User: The target is the HTH-type transcriptional regulator SarX from Staphylococcus.

Target sequence: MKKSKLESLLNEYKKYMDLMNYIETSHKINMNDFVVLNCIHEHCTKEKMLMQPFLKIATDAFELSRTKVLASIRKLVSQERVSKVRSNTDERKVYLFMDESNIEKLNAMLNDIDKYLEK

Starting minibinder: ETIPEKIDRILGVLIGLKMFLGEKLDEYAAEIGDEDPPLVRKIRRNLAQPLRAHEILKRKGEPAATFAEAKLRRLEAAN

The predicted pose of the binder on its target:
């Protein structure tokens, strides 16, 4: 009985770790990056958003550190999952947005994760 | 299916796996009757880190705990 419960626990833990490893190795993002990306998709697709208001949303709602959110944004931009642009009139203002290419990449990743989950 | 719906479903699977695993872990630890064994402590640490970020999916202005709790209850009902 104890062995059966431990075996079940280890099997479920393996499923969880395998899924996390699949996402990280296949798409090179961790779960913080994934959640930040989804937050950007929610707020920055209809219109671009200034970086500072976005950081406030992300840090206020979910108790993520500003440093962790900025690190994720930098990574996501480098992976072409999110776009960053400076204001034409004020170079100190930086905007975040997701263009069609960024959204297509997100959709492809979600479909790939779905395929993995259906195995 | 829309992108937000796909995101909700995928995070729901992750949250469901975390919750189910947490229950099994608690059952196992309770049968041992002592402090959490090293294996249990390691598994708890691994589970805590990735899934704190799922609370970021909260809607604008909603408290993170309320949004996460409501989402988890909906996923439990579906399973």
């Amino acid at each position: 009985m104890k062995k059966s419960k431990l075996e079940s626990l280890l099997n479920e833990y393996k499923k969880y770790m395998d899924l996390m490893n699949y996402i990280e190795t296949s798409h090179k993002i961790n779960m913080n990056d994934f959640v930040v990306l989804n937050c950007i998709h929610e707020h920055c697709t209809k219109e671009k958003m200034l970086m500072q208001p976005f950081l406030k949303i992300a840090t206020d709602a979910f108790e993520l550190s500003r440093t962790k959110v900025l690190a994720s944004i930098r990574k996501l931009v480098s992976q072409e999952r999110v776009s960053k642009v400076r204001s034409n009139t004020d170079e100190r203002k930086v905007y975040l947005f997701m263009d069609e290419s960024n959204i297509e990449k997100l959709n492809a990743m979600l479909n790939d994760i779905d395929k993995y989950l259906e195995k | 299916e829309t992108i937000p719906e796909k995101i909700d479903r995928i995070l729901g699977v992750l949250i469901g796996l975390k919750m189910f695993l947490g229950e099994k872990l608690d059952e196992y630890a309770a049968e041992i009757g002592d402090e959490d064994p090293p294996l249990v402590r390691k598994i708890r640490r691994n589970l805590a880190q990735p899934l704190r970020a799922h609370e970021i999916l909260k809607r604008k202005g909603e408290p993170a705990a309320t949004f996460a709790e409501a989402k988890l209850r909906r996923l439990e009902a579906a399973n």

Model: All structures and binding effects here are computed predictions, not laboratory measurements.

User: L21, in the binder's first helix, rests against target L9, E12 and Y13. Would L21R make the binder better?

Model: Probably not; predicted binding looks worse, though with some doubt. The mutant cannot be placed reliably, so its contacts are unknown. A charged side chain may sit poorly against the nonpolar surfaces of target L9 and Y13. The starting design remains the template, meaning the best so far and the basis of the next mutant.

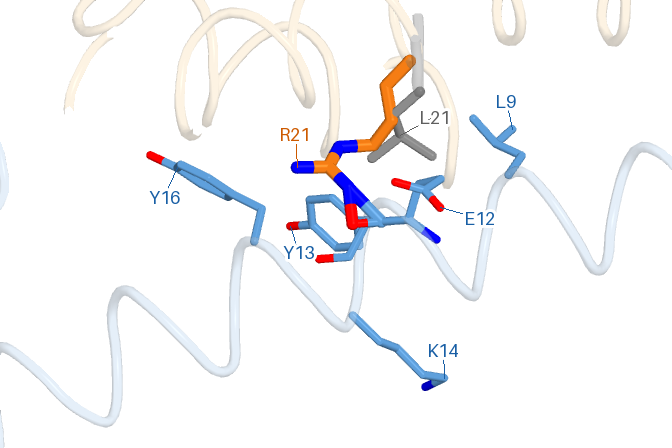
L21R beside target L9, E12, Y13, K14 and Y16, with the old side chain gray, the new one orange and target residues blue. Here and below, any dashes link polar atoms that lie close in one sampled model; only those that persist from model to model count as bonds in the text.

User: Binder K60, in the second helix, has no lasting contact with the target. What's the verdict on K60R?

Model: Neutral. Predicted binding is about the same. The arginine only grazes target N38 and E42, presumably too lightly to matter, and the template keeps its lysine.

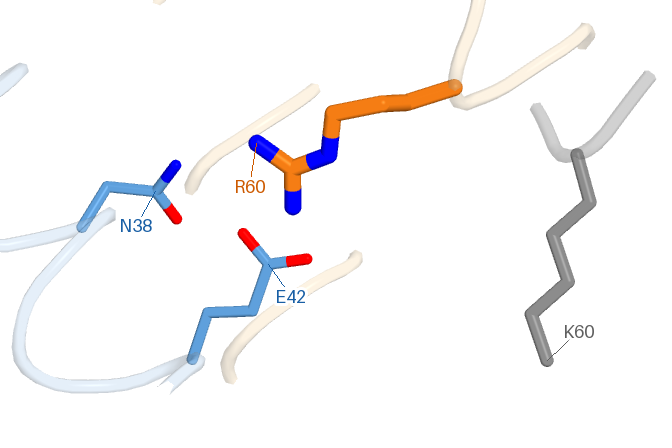
K60R near target N38 and E42, with the old binder laid onto the new pose.

User: Its neighbour R59 also lacks a steady target partner. Could you tell me if R59G weakens binding?

Model: Not weaker, just equivalent in the prediction. Glycine finds no partner either, so the replacement seems to take nothing from this interface. The template stays.

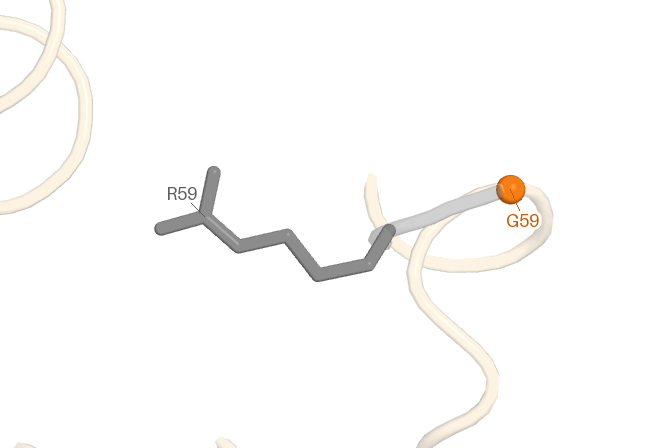
R59G, with the old binder laid onto the new pose and no target residue near enough to draw.

User: P50, also in the binder's second helix, makes no consistent target contact. Would P50R make the binder better?

Model: Probably not; computed binding looks unchanged. Removing a proline often helps a helix, but this mutant has no dependable pose, so contacts cannot explain the result. Proline stays.

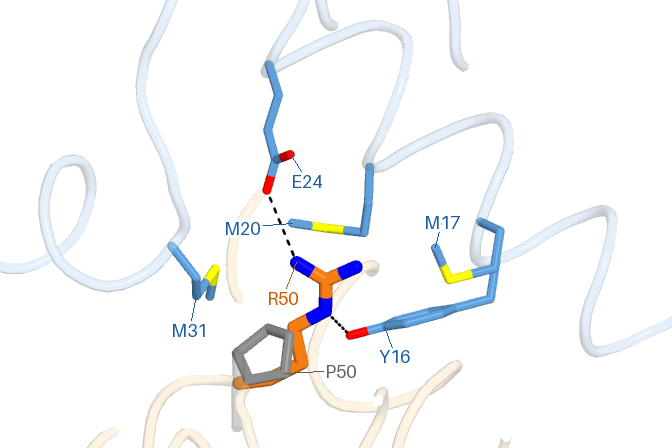
P50R with target Y16, M17, M20, E24 and M31.

User: In the binder's first helix, L21 touches target L9, E12 and Y13, while E31 lies against target K5 and forms a salt bridge with it. What's the verdict on L21Q/E31R?

Model: Unfavourable, with weaker predicted binding. The mutant's placement is uncertain. Glutamine may be too polar for the leucine's site, and arginine may repel target K5, but the two effects cannot be separated. Neither replacement is kept.

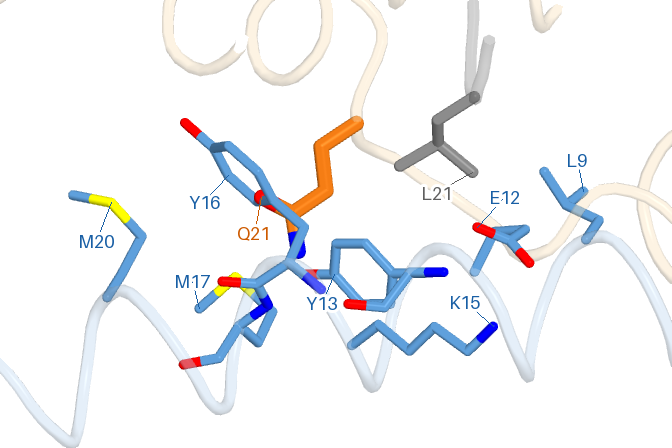
L21Q, with the mutant laid onto the earlier pose, among target L9, E12, Y13, K15, Y16, M17 and M20.

User: Binder I7, early in the first helix, contacts target N38 and L110. I was wondering whether I7A makes a weaker binder.

Model: Not weaker; it is predicted to be stronger, in fact. Alanine still touches target L110, and binder I15, K18 and L51 gain contacts with target M31, Y16 and L64, respectively. The smaller side chain may let the helices settle more closely against the target. This mutant becomes the template.

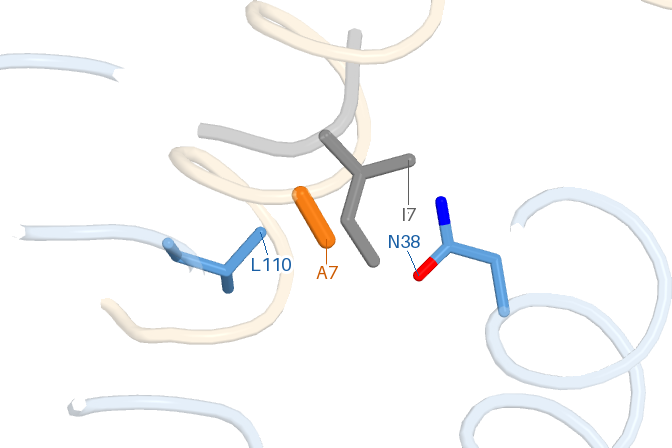
I7A beside target N38 and L110.

User: I56, in the binder's second helix, leans on target F62. Would I56V improve the binder?

Model: Probably not; modelled binding looks unchanged. The shorter valine hardly reaches target F62. Elsewhere, binder R52 and K71 gain hydrogen bonds to the target backbone while binder K24 loses one to target S8, so gains and losses may cancel. Isoleucine stays.

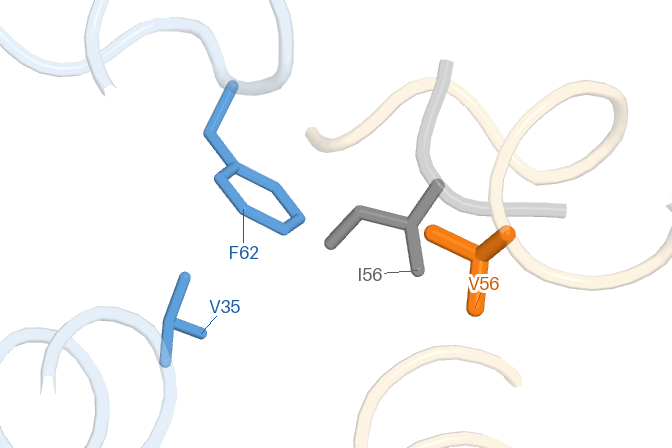
I56V with target V35 and F62.

User: In this template, binder K60 forms a salt bridge with target E42. What's the verdict on K60R now?

Model: Neutral again, with predicted binding unchanged. Arginine holds no steady contact, and binder R52 also loses its salt bridge to target E63. These bridges may be worth little, as is common for charge pairs exposed to water. The replacement is not kept.

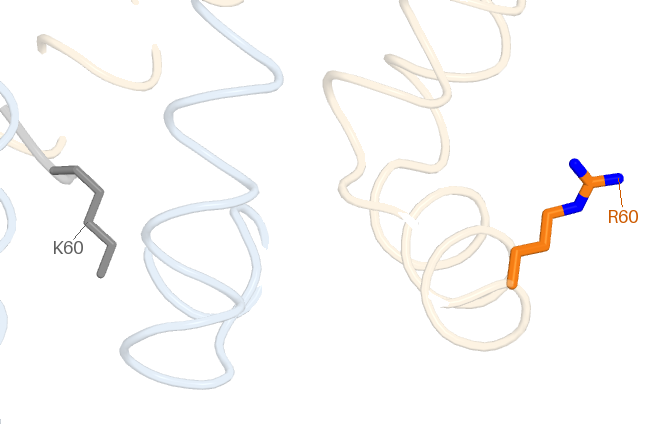
K60R, with the old binder laid onto the new pose and no target residue within drawing range.

User: Binder L21 now sits against target E12, Y13 and Y16. Might you tell me if L21M weakens binding?

Model: Yes, a weaker binder is predicted. Methionine touches target L9, E12 and Y13 but not Y16, and binder K24 loses its hydrogen bond to target S8. Being nonpolar is apparently not enough here; leucine's branched shape may fit better. The template is unchanged.

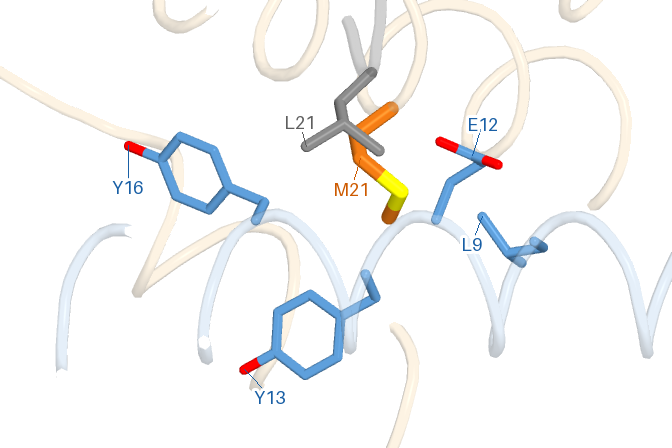
L21M among target L9, E12, Y13 and Y16.

User: K6, in the binder's first helix, hydrogen-bonds to target N107 and N111 and lies along L110. Would K6R make the binder better?

Model: Probably not; it looks worse in the prediction. Arginine retains those contacts and even adds a salt bridge to target D114, so the local contacts do not explain the decline. The bulkier end group may be harder to accommodate. Lysine stays.

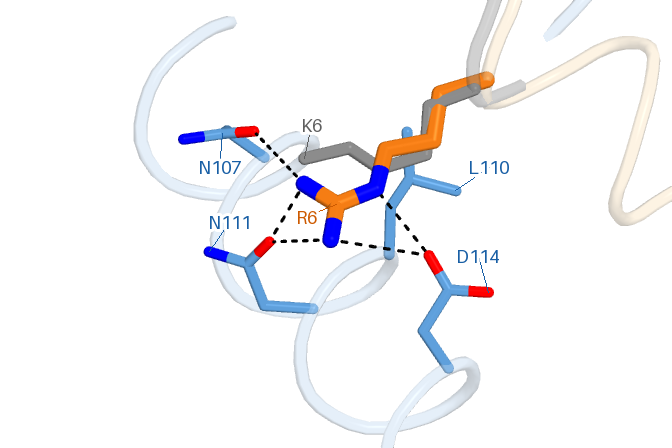
K6R with target N107, L110, N111 and D114.

User: Binder G12, in the same helix, has no regular target contact. What's the verdict on G12V?

Model: Neutral. Computed binding is about the same. Valine does not engage the target either, which probably explains the result, although some contacts come and go elsewhere. The template keeps glycine.

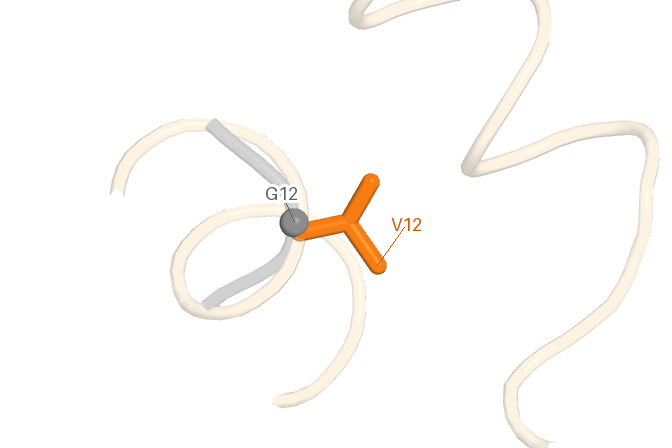
G12V, with no target residue close enough to show.

User: In the binder's second helix, N46 touches and hydrogen-bonds to target Y13, while L51 contacts target V35, F62 and L64. Could you tell me whether N46D/L51F is a weaker binder?

Model: Not weaker; stronger, according to the prediction. Aspartate keeps both interactions with target Y13 and also reaches M17, while phenylalanine lies against target M31 instead of the leucine's partners. A carboxylate can accept a strong hydrogen bond from tyrosine, and aromatic rings pair well with methionine, so either replacement could be responsible. Both enter the template.

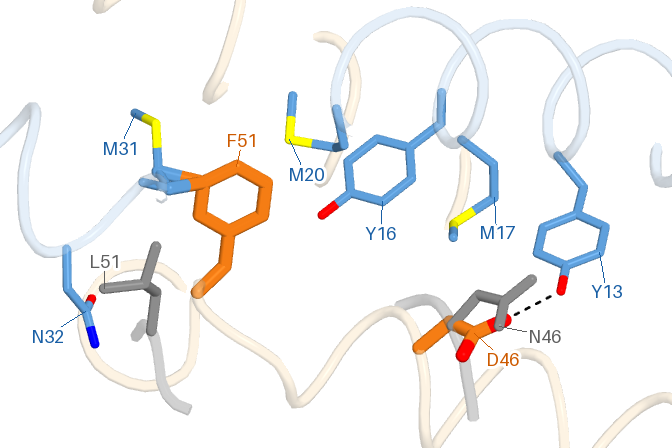
N46D/L51F, with the old binder laid onto the new pose, near target Y13, Y16, M17, M20, M31 and N32.

User: L14, midway along the binder's first helix, nestles among target L19, I23, M31 and F34. Would L14M make the binder better?

Model: Probably, yes; predicted binding improves. The pose shifts, with methionine meeting target M20, I23 and F34, and binder I3 and L17 picking up target L106 and Y16, respectively. A longer, more flexible side chain may follow this hydrophobic surface better. L14M is carried forward.

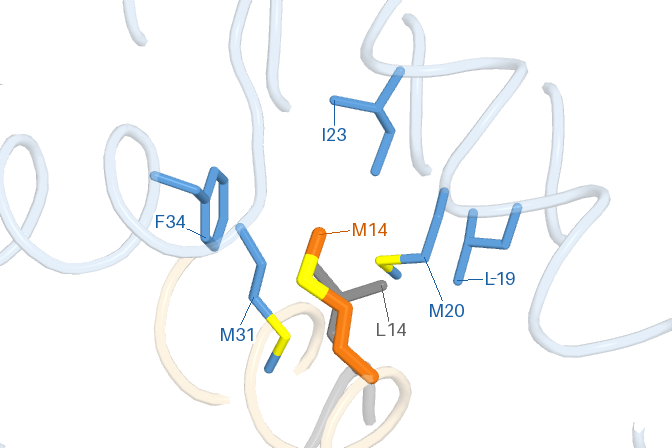
L14M among target L19, M20, I23, M31 and F34.

User: One turn along, binder K18 lies against target Y16. What's the verdict on K18A?

Model: Favourable: predicted binding improves greatly. Alanine still touches target Y16, and the pose shifts again. Binder Q49 gains contact with target M31 and a hydrogen bond to N32, and binder I56 meets target F62, although binder L17 and D46 lose some packing. Removing a long, charged side chain may relieve crowding or spare the cost of burying a charge. This is the new template.

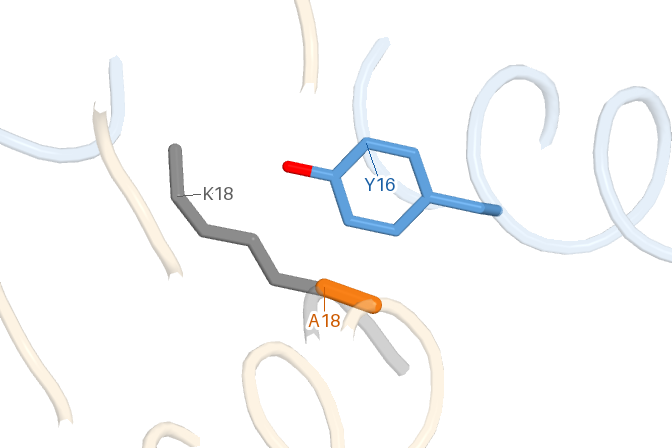
K18A beside target Y16.

User: Binder L21 still contacts target E12, Y13 and Y16. I was wondering if L21A weakens the binder.

Model: Yes, it is expected to bind more weakly. Alanine reaches only target E12, leaving both tyrosines, and binder I10 and M14 lose touch with target F34. A methyl group seems too small to fill the space that leucine occupies, so leucine stays.

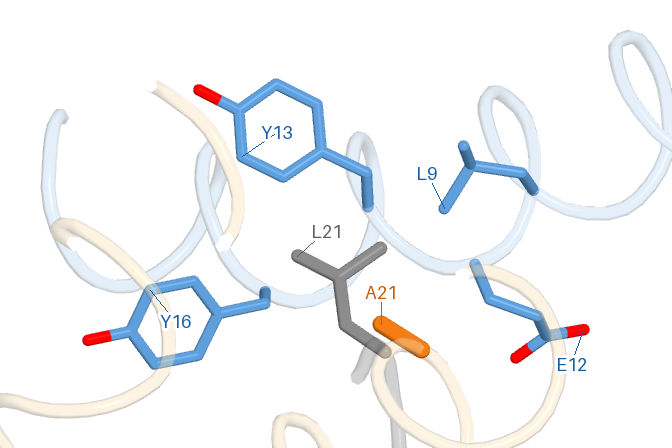
L21A with target L9, E12, Y13 and Y16.

User: Binder K6 now rests on target L110 and hydrogen-bonds to N111. Would K6Q make the binder better?

Model: Probably not; predicted binding looks unchanged. Glutamine preserves both interactions and adds a hydrogen bond to target D114, which suggests that a positive charge is dispensable here. The template stays as it is.

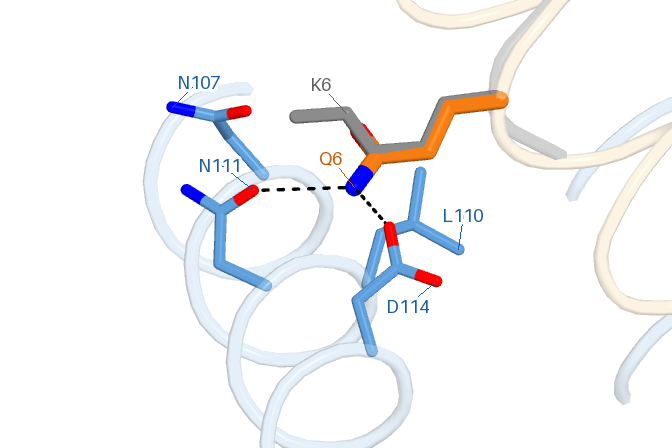
K6Q near target N107, L110, N111 and D114.

User: Binder K6 has those same partners, and Q49, in the second helix, touches target M31 and hydrogen-bonds to N32. What's the verdict on K6N/Q49N?

Model: Neutral. Modelled binding is unchanged. Binder N6 touches target L110 and hydrogen-bonds to D114 instead of N111, while binder N49 keeps the glutamine's partners. The shorter side chains seem to do similar work, though opposing effects could be hidden in the pair. Neither is adopted.

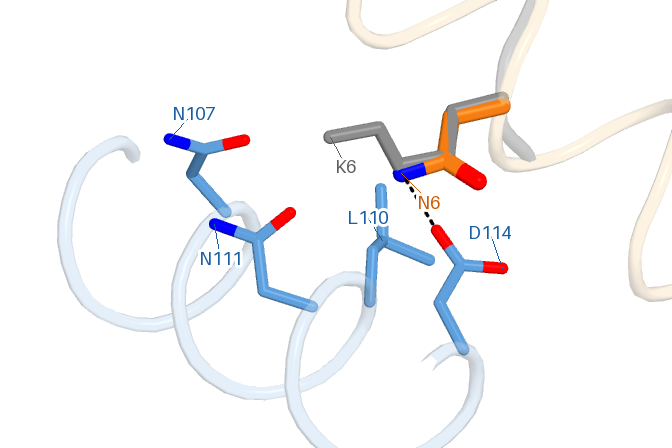
K6N with target N107, L110, N111 and D114.

User: Which design is best overall?

Model: The one carrying I7A/L14M/K18A/N46D/L51F. It is predicted to bind far better than the starting design, and its interface is modelled with confidence.

Final sequence: ETIPEKADRILGVMIGLAMFLGEKLDEYAAEIGDEDPPLVRKIRRDLAQPFRAHEILKRKGEPAATFAEAKLRRLEAAN

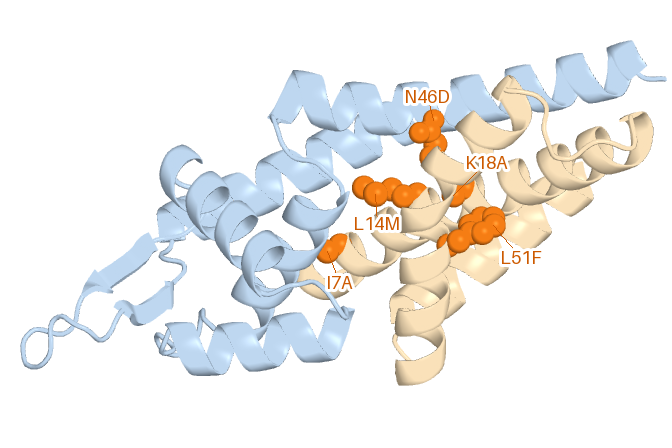
The whole final complex, with the target pale blue, the binder pale orange and the side chains that differ from the start as orange spheres.

User: What does this target want from a binder?

Model: The predictions favour a long first helix with a mostly nonpolar face and the right side-chain size at each position. Binder I10, L11 and a flexible M14 gather around target F34, with M14 also reaching target M20 and M31. Small side chains are favoured at binder positions 7 and 18, facing target L110 and Y16, respectively. Binder position 21 does best with leucine against target Y13 and Y16, and binder L25 and Y28 continue the packing onto target L9.

Polar contacts complete the interface. Binder R9 and E27 pair with target D114 and K5, respectively, and binder position 6 accepts lysine or a neutral amide. From the second helix, K42 and D46 hydrogen-bond to target Y13, Q49 bonds to target N32, and R52 and R59 pair with target E63. Binder D46 and F51 are favoured together, with their separate contributions unknown.

The predictions argue against isoleucine at binder position 7, lysine at 18, arginine at 6, and alanine, methionine or probably arginine at 21. Overall, they reward a close fit along the nonpolar face more than an extra salt bridge or hydrogen bond.